The target is a glycosyltransferase family 2 protein from Gammaproteobacteria. Its site spans a helix running through Leu, Val and Arg side chains and several neighboring loops.

Target sequence: MIFIVVLNWRGADDTIGCVRSLLELQGPDFQIVVCDNGSGDGSYERIRDWLITQRDRHDYLRRHPLRELSRVQAERHSHGSEPGFYLVQTGENLGYAGGNNVGIRLALAYPNTEYVWLLNNDTEVDVDSLQQLIRRCSIRPDIGICGSKLVYHHDRSKIQGLGGLFNPWIATSLHYKINESSAVTYPDDQVDQRIDYVIGASLFIRARLLRDLGLLEERYFLYFEEIDLAYRARGRYSIGIATSSIVYHKEGASTQVGTGELADFYVLRNRLLFTWLNDPKYIITVWLGLFVALFNRLRRGQFRKAANVLRIILGSRCLND

Starting 63-residue minibinder: LKEIIVYIIILFAAINNDEDAAEAALEFLEDTGILTPAEVEEYKEIYKQLKNDDDDDDDDSSS

Modelled complex:
């Protein structure tokens, strides 16, 4: 059994576009879980109402009845229930990991779940995107986390990334093959050897990995959750790519906490949190690197962001400390 | 030990926004055989990522 988890926060139009592409997927059957992360903007109701209007227009929706759950109902969900199309209200913004983990726990309540596919709500998939992920993982049973080829939604001639390159000295990352032509073919095994993690916009995970190693780390709130999972997988599972699985991503279309100051805080604070949890021998180099982030913001006149970096350097873990 | 010392040199160059100092130091260390060409490229990449942390938004690709 395969579950696809899509997290929504104030992005109903993006989520509807994502789900619309999922209704056209070829290959084996799958279950969809849409989690609304306490959007508070009518997103839940818009997504629900759209699903109701589409029920008679899509055979997938006829075969997978809409099931609305609260967070508590999703957490109490038993594998004796018939699976359907799940729409879950979490009730608050739990962050990327917290919101996705509600859907993951629901999926793992079914003991025959083999894979969980985490998709950002601002993506669209090709009709064979799921088949190619399954094929890759079938050929390589050691792969525990598999990514898709990310292509810019608004410029489909360009790769957004094939995976991530992570530098533990400063806890920063780059997208492998960013902005290269999407027509160029890269062998899957060659990409696997270069990447350190799967980019979180399309994260295809063996259910066994999640049962063995635990779910996404919720302390991050935003950013680093996919990198953390990849680090925890090392030595037990491989990380891989299915370059024939294409996913179109609207980079910058939405974030779990919006853009600007709050996003800047978490991306910098989580360098220390990640390093402490996963690779503490780099804690000093990562901490020292934050002084560069501080001075960069001071040079640009970004004094509120600079004050936040200084708070992080001094040990703050929350924006409102 | 040498990795930490070179990193500190790169940090000070990045703090001072002095790419020429970073390149000169790395070229010197390559010419003396202390760093390999591959290591020089790694430290150049570290400098670039330290500088571009505030110019690019690639860190949110998982959003």
């Amino acid at each position: 059994m395969i579950f696809i988890v899509v997290l929504n926060w104030r992005g109903a139009d993006d989520t509807i576009g994502c789900v619309r592409s999922l209704l056209e997927l070829q290959g084996p059957d799958f279950q969809i879980v849409v989690c609304d992360n306490g959007s508070g903007d009518g997103s839940y109701e818009r997504i629900r109402d759209w699903l109701i209007t589409q029920r008679d227009r899509h055979d997938y929706l006829r075969r997978h009845p809409l099931r609305e759950l609260s967070r508590v109902q999703a957490e109490r969900h038993s594998h004796g229930s018939e699976p359907g199309f799940y729409l879950v209200q979490t009730g608050e913004n739990l962050g990327y990991a917290g919101g996705n983990n509600v859907g993951i726990r629901l999926a793992l309540a079914y003991p025959n779940t083999e894979y969980v596919w985490l998709l950002n709500n601002d993506t669209e998939v090709d009709v064979d995107s799921l088949q190619q992920l399954i094929r890759r993982c079938s050929i390589r049973p050691d792969i525990g986390i598999c990514g898709s080829k990310l292509v810019y939604h608004h410029d489909r001639s360009k790769i957004q990334g094939l995976g991530g390159l992570f530098n533990p000295w400063i806890a920063t990352s780059l997208h492998y093959k960013i902005n290269e032509s999407s027509a160029v073919t890269y062998p899957d095994d060659q990409v696997d050897q270069r990447i350190d993690y799967v980019i979180g916009a399309s994260l295809f995970i063996r259910a066994r990995l999640l049962r063995d190693l635990g779910l996404l780390e919720e302390r991050y709130f935003l950013y680093f959750e996919e990198i953390d999972l990849a680090y925890r997988a090392r030595g037990r599972y491989s990380i891989g790519i299915a370059t024939s699985s294409i996913v179109y991503h609207k980079e910058g279309a939405s974030t779990q906490v919006g853009t600007g100051e709050l996003a800047d805080f978490y991306v910098l604070r989580n360098r220390l949190l990640f390093t402490w949890l996963n690779d503490p021998k780099y804690i000093i180099t990562v901490w020292l690197g934050l002084f560069v982030a501080l001075f960069n913001r001071l040079r640009r006149g970004q004094f509120r962001k600079a004050a936040n970096v200084l708070r992080i350097i001094l040990g703050s873990r929350c924006l409102n400390d | 030990l040498k990795e930490i010392i070179v990193y500190i040199i790169i940090l000070f160059a990045a703090i001072n926004n002095d790419e020429d100092a970073a390149e000169a130091a790395l070229e010197f260390l390559e010419d003396t055989g202390i760093l390999t060409p591959a290591e020089v490229e790694e430290y150049k990449e570290i400098y670039k990522q330290l500088k571009n942390d505030d110019d690019d938004d690639d860190d949110d690709s998982s959003s």

All structures and binding effects here are computed, not observed. Swaps are always in the binder, and each mutant is compared with the working design, the best so far.

## Positions 14 and 62

Does Ala14→Val/Ser62→Leu help binding, hurt it or leave it alone? It is predicted to hurt. Ala14 lies against the target's Val292, while Ser62, in the binder's tail, only grazes the target. The mutant cannot be placed reliably. Branched valine may crowd the helix contact, though either swap could be responsible.

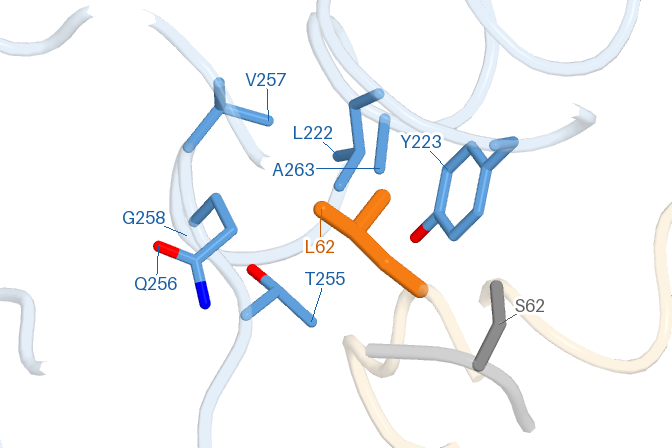
Ser62→Leu overlaid on the earlier pose near the target's Tyr223 and Gln256, with the old side chain gray, the new one orange and target residues blue. Throughout, dashed lines are the polar contacts of just the one model drawn; a bond that most other predictions lack is treated as absent in the text.

## Positions 7 and 63

Which way does predicted binding move with Tyr7→Phe/Ser63→Arg? Upward, making this the working design. Phe7 gives up tyrosine's hydrogen bond but still rests against the target's Trp169, Ile170 and Thr285, suggesting that the ring is what matters. Arg63 loses serine's backbone hydrogen bond to the target's Asn120. The binder also shifts, and the contacts leave the gain unexplained.

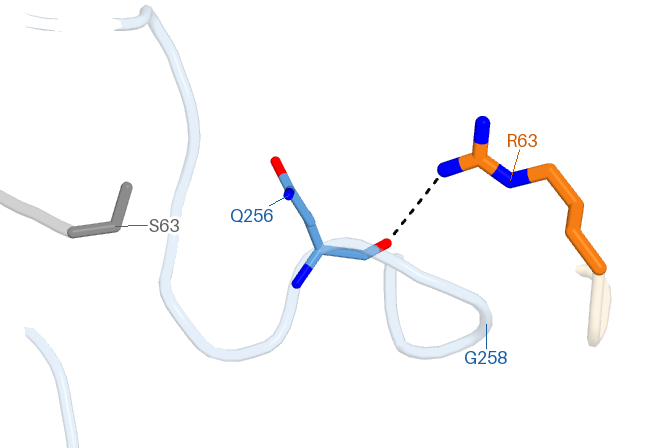
Ser63→Arg in the new pose, with the target's Gln256 and Gly258.

## Position 61

Is Ser61→Gly likely to harm binding? No, it is likely neutral. The pose moves, but neither residue holds a lasting contact with the target, so there seems little to lose. The working design stays.

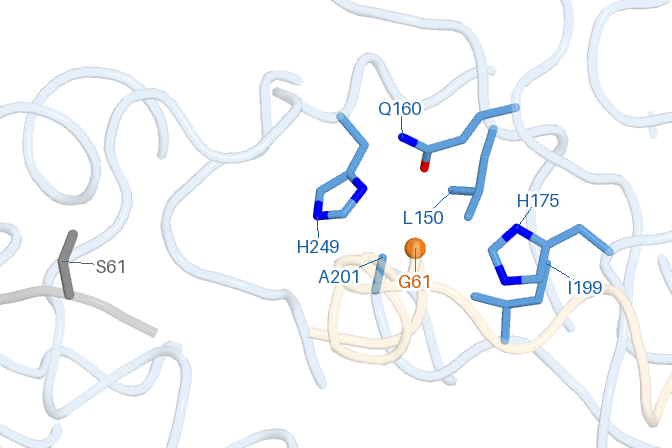
Ser61→Gly in the new pose, with the target's His175, Ile199 and His249.

## Positions 4 and 58

Does Ile4→Phe/Asp58→Thr weaken or strengthen the modelled association? It strengthens it, and both swaps are kept. Ile4 only brushes the target's Trp169, whereas Phe4, in a shifted pose, settles against Ile284, Thr285 and Leu288. Burying this largely nonpolar patch plausibly helps, though the tail changes too: Thr58 skims the target's Glu251, where aspartate had no stable partner.

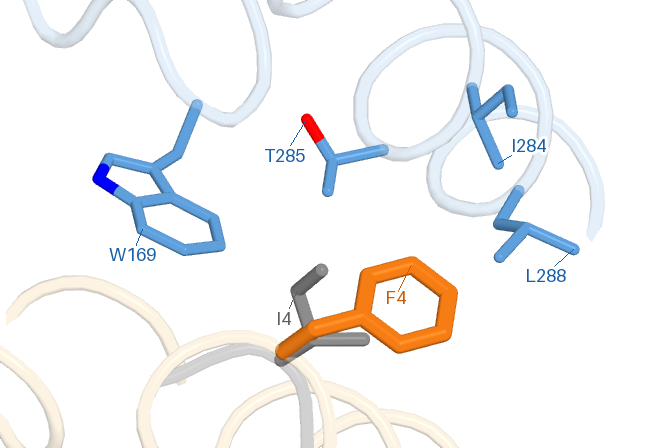
Ile4→Phe with the target's Trp169, Ile284, Thr285 and Leu288.

## Positions 4 and 50

How does Phe4→Arg/Leu50→Ala rate? It is predicted to hurt badly, leaving no dependable pose. Arginine brings charge to the patch Phe4 covers, and alanine is probably too short to replace Leu50, in the binder's third helix, against the target's Ile170 and Val292. Either could be costly.

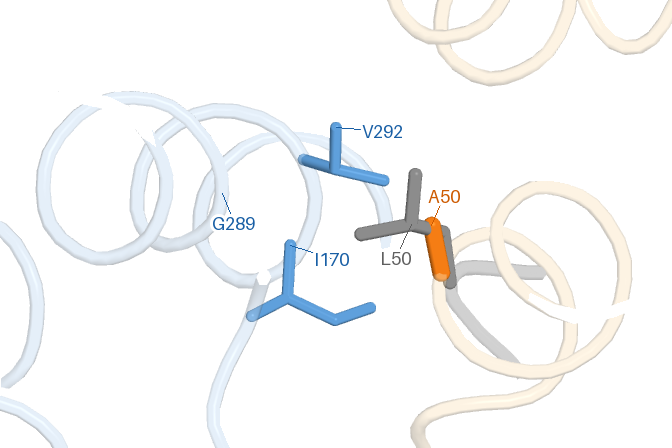
Leu50→Ala with the target's Ile170, Gly289 and Val292.

## Positions 3, 60 and 61

Where does Glu3→Tyr/Asp60→Ser/Ser61→Tyr take predicted binding? Upward, and all three carry forward. Tyr3 meets the target's Trp169 as glutamate did, now with an aromatic ring. Ser60 removes a negative charge near the target's Glu251, and Tyr61 reaches its Tyr223 from a previously idle position. Each is chemically sensible, but their shares cannot be separated.

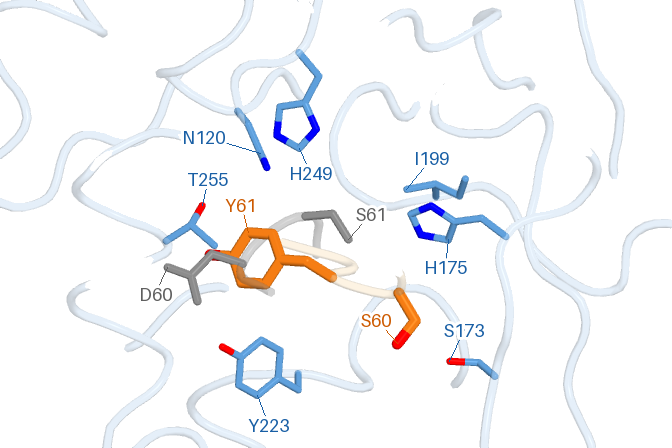
Asp60→Ser/Ser61→Tyr with the target's His175, Tyr223 and His249.

## Positions 4, 11 and 63

Should Phe4→Glu/Leu11→Arg/Arg63→Met be expected to harm binding? Yes, severely, and no trustworthy pose emerges. Phe4 and Leu11 flank the target's Leu288, with Leu11 also touching Val292, and charges are expensive to bury on such a surface. The tail also loses the arginine that by now leans on the target's Tyr96.

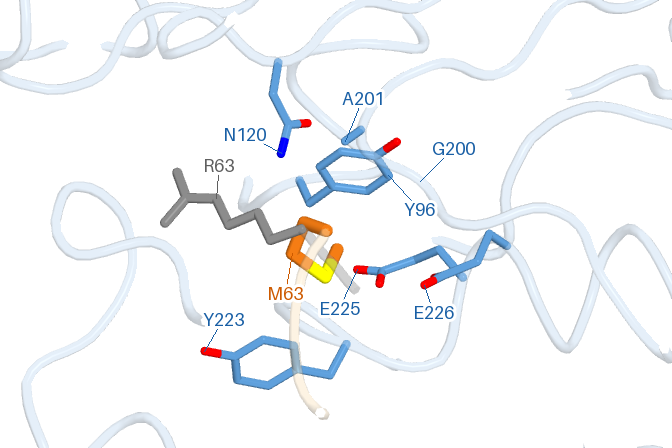
Arg63→Met with the target's Tyr96, Asn120 and Tyr223.

## Position 62

Does Ser62→His weaken or strengthen the predicted association? Neither, so it is not kept. Serine has no steady partner, and histidine merely skims the target's Asn120, Tyr223 and His249. As the pose shifts, the binder's Asp54 forms a salt bridge to the target's Arg300, with no evident net benefit.

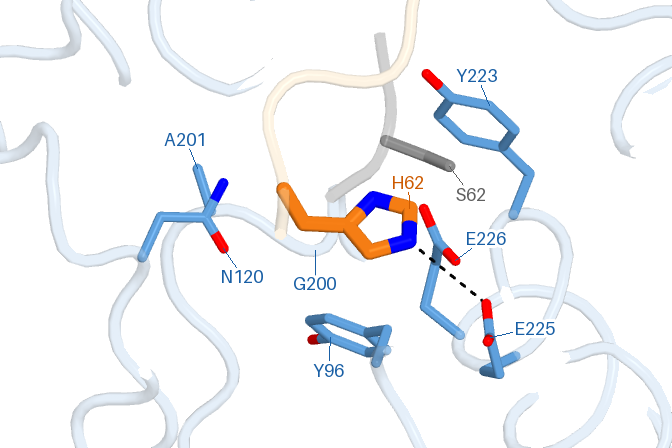
Ser62→His in the new pose, with the target's Tyr96, Asn120 and Tyr223.

## Positions 14 and 54

Is Ala14→Ile/Asp54→Gln a help, a hindrance or neutral? It is modelled as a major hindrance, with no reliable placement. Asp54 has only a glancing contact with the target's Arg300, while Ala14 sits against Val292. As with valine, a branched side chain may not fit there, although neither is tested alone.

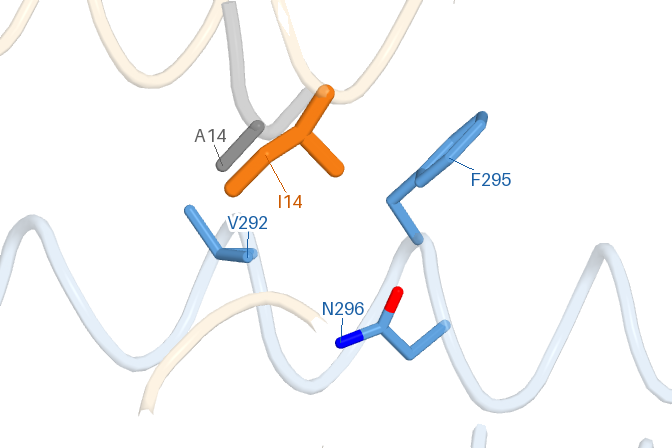
Ala14→Ile with the target's Val292, Phe295 and Asn296.

## Positions 4 and 15

In which direction does Phe4→Thr/Ile15→Trp push predicted binding? Sharply downward, and the pose becomes uncertain. Small, polar threonine would cover less of the target's Leu288 patch. Tryptophan may be too bulky where Ile15 fits against the target's Val292 and Phe295.

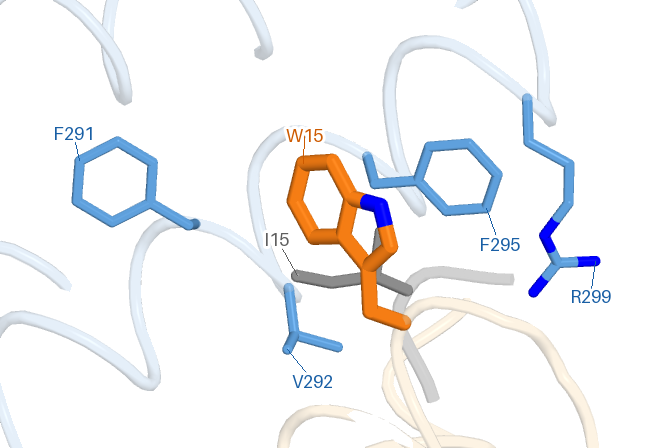
Ile15→Trp with the target's Phe291, Val292, Phe295 and Arg299.

## Positions 3, 8 and 53

Is Tyr3→Glu/Ile8→Val/Asp53→Glu likely to be harmful to binding? Yes, very. The binder shifts, Glu3 still touches the target's Trp169, and Val8 loses isoleucine's faint contact with Leu288. Glu53 keeps the salt bridge to the target's Arg297 and adds one to Arg271. Losing the Tyr3 ring may matter, but these contacts hardly explain so large a drop.

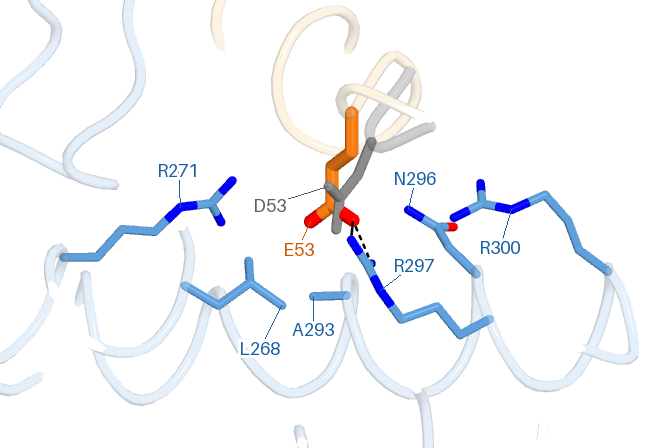
Asp53→Glu with the target's Arg271, Ala293 and Arg297.

## Positions 4, 15 and 54

Does Phe4→Leu/Ile15→Leu/Asp54→Gly loosen or tighten the computed association? It does neither, and the working design stands. In a shifted pose, Leu4 only brushes the target, while Leu15 keeps isoleucine's contacts and adds the target's Phe291. Gly54 remains marginal, and the binder's Lys51 no longer sits close to the target's Arg299. Gains may offset losses, but evidently neither Phe4 nor Asp54 is indispensable.

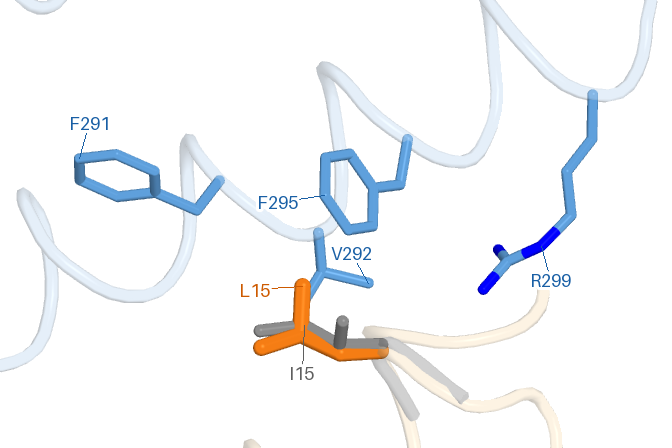
Ile15→Leu with the target's Phe291, Val292, Phe295 and Arg299.

## Position 51

Does Lys51→Val help, hurt or make no difference? It is predicted to help, and becomes the working design. Lys51, in the third helix, puts a positive charge beside the target's Arg299. Valine only grazes Asn296, so relief of repulsion is the likely benefit. The pose also changes: the binder's Tyr61 leaves the target's Tyr223 for Trp9 and Asn93, and the Ser60 backbone hydrogen-bonds to Tyr223.

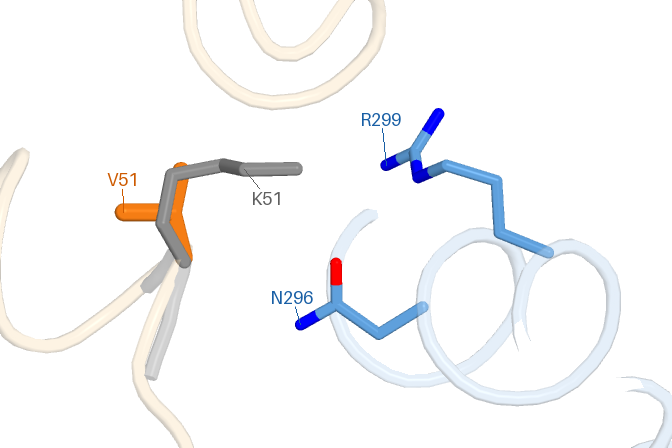
Lys51→Val with the target's Asn296 and Arg299.

## Positions 50, 56 and 59

Which way does predicted binding go with Leu50→Gln/Asp56→Pro/Asp59→Gly? Far downward, without a credible pose. Glutamine puts a polar group against the target's Ile170 and Val292. Glycine removes the Asp59 side chain that hydrogen-bonds to the target's backbone at Leu262 and Ala263, and proline restricts the tail at a lightly engaged position. Any of these could contribute.

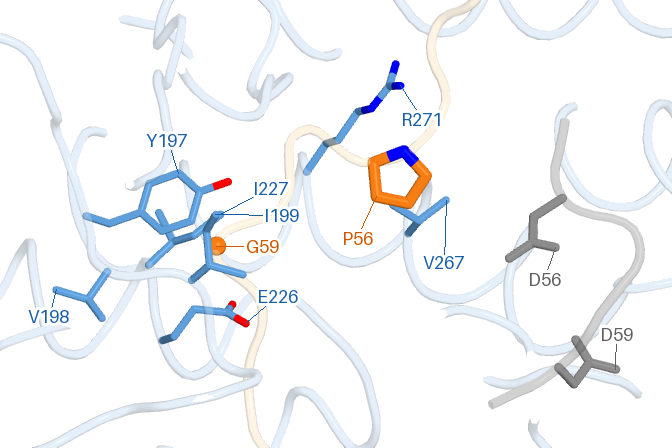
Asp56→Pro/Asp59→Gly overlaid on the earlier pose, with the target's Glu226, Val267 and Arg271.

## What the target wants

The best design is the Lys51→Val mutant, which also carries Tyr3, Phe4, Phe7, Thr58, Ser60, Tyr61 and Arg63. It has a confidently modelled interface and far better predicted binding than the start.

Final sequence: LKYFIVFIIILFAAINNDEDAAEAALEFLEDTGILTPAEVEEYKEIYKQLVNDDDDDTDSYSR

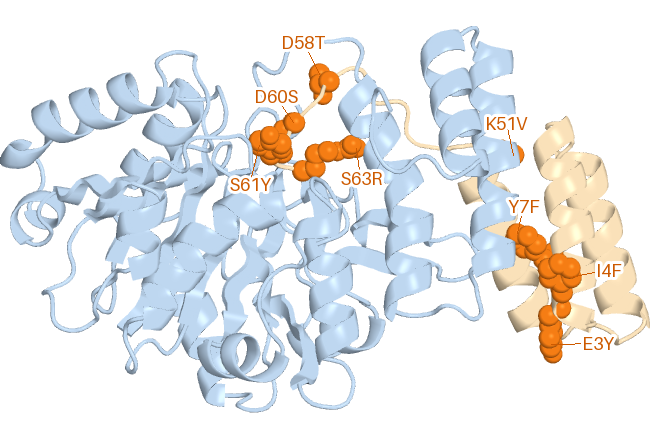
The final complex, with the target pale blue, the binder pale orange and side chains that differ from the start as orange spheres.

The predictions favor a hydrophobic binder face over the target's Trp169, Ile170, Leu288, Val292 and Phe295. That means aromatic rings at 3, 4 and 7, leucine at 11 and 50, small alanine at 14, and isoleucine or leucine at 15. Position 51 does better uncharged than as lysine.

In the favored tail, Asp53 pairs with the target's Arg297 and Arg300, and Asp55 and Asp57 with its Lys305. Asp59 hydrogen-bonds to the target's backbone, Ser60 avoids a like-charge clash, and Tyr61 rests against the target's Trp9.

The predictions argue against charged or polar residues at 4, 11 and 50, shrinking Leu50, and added bulk at 14 or 15, though each warning comes from swaps made in combination.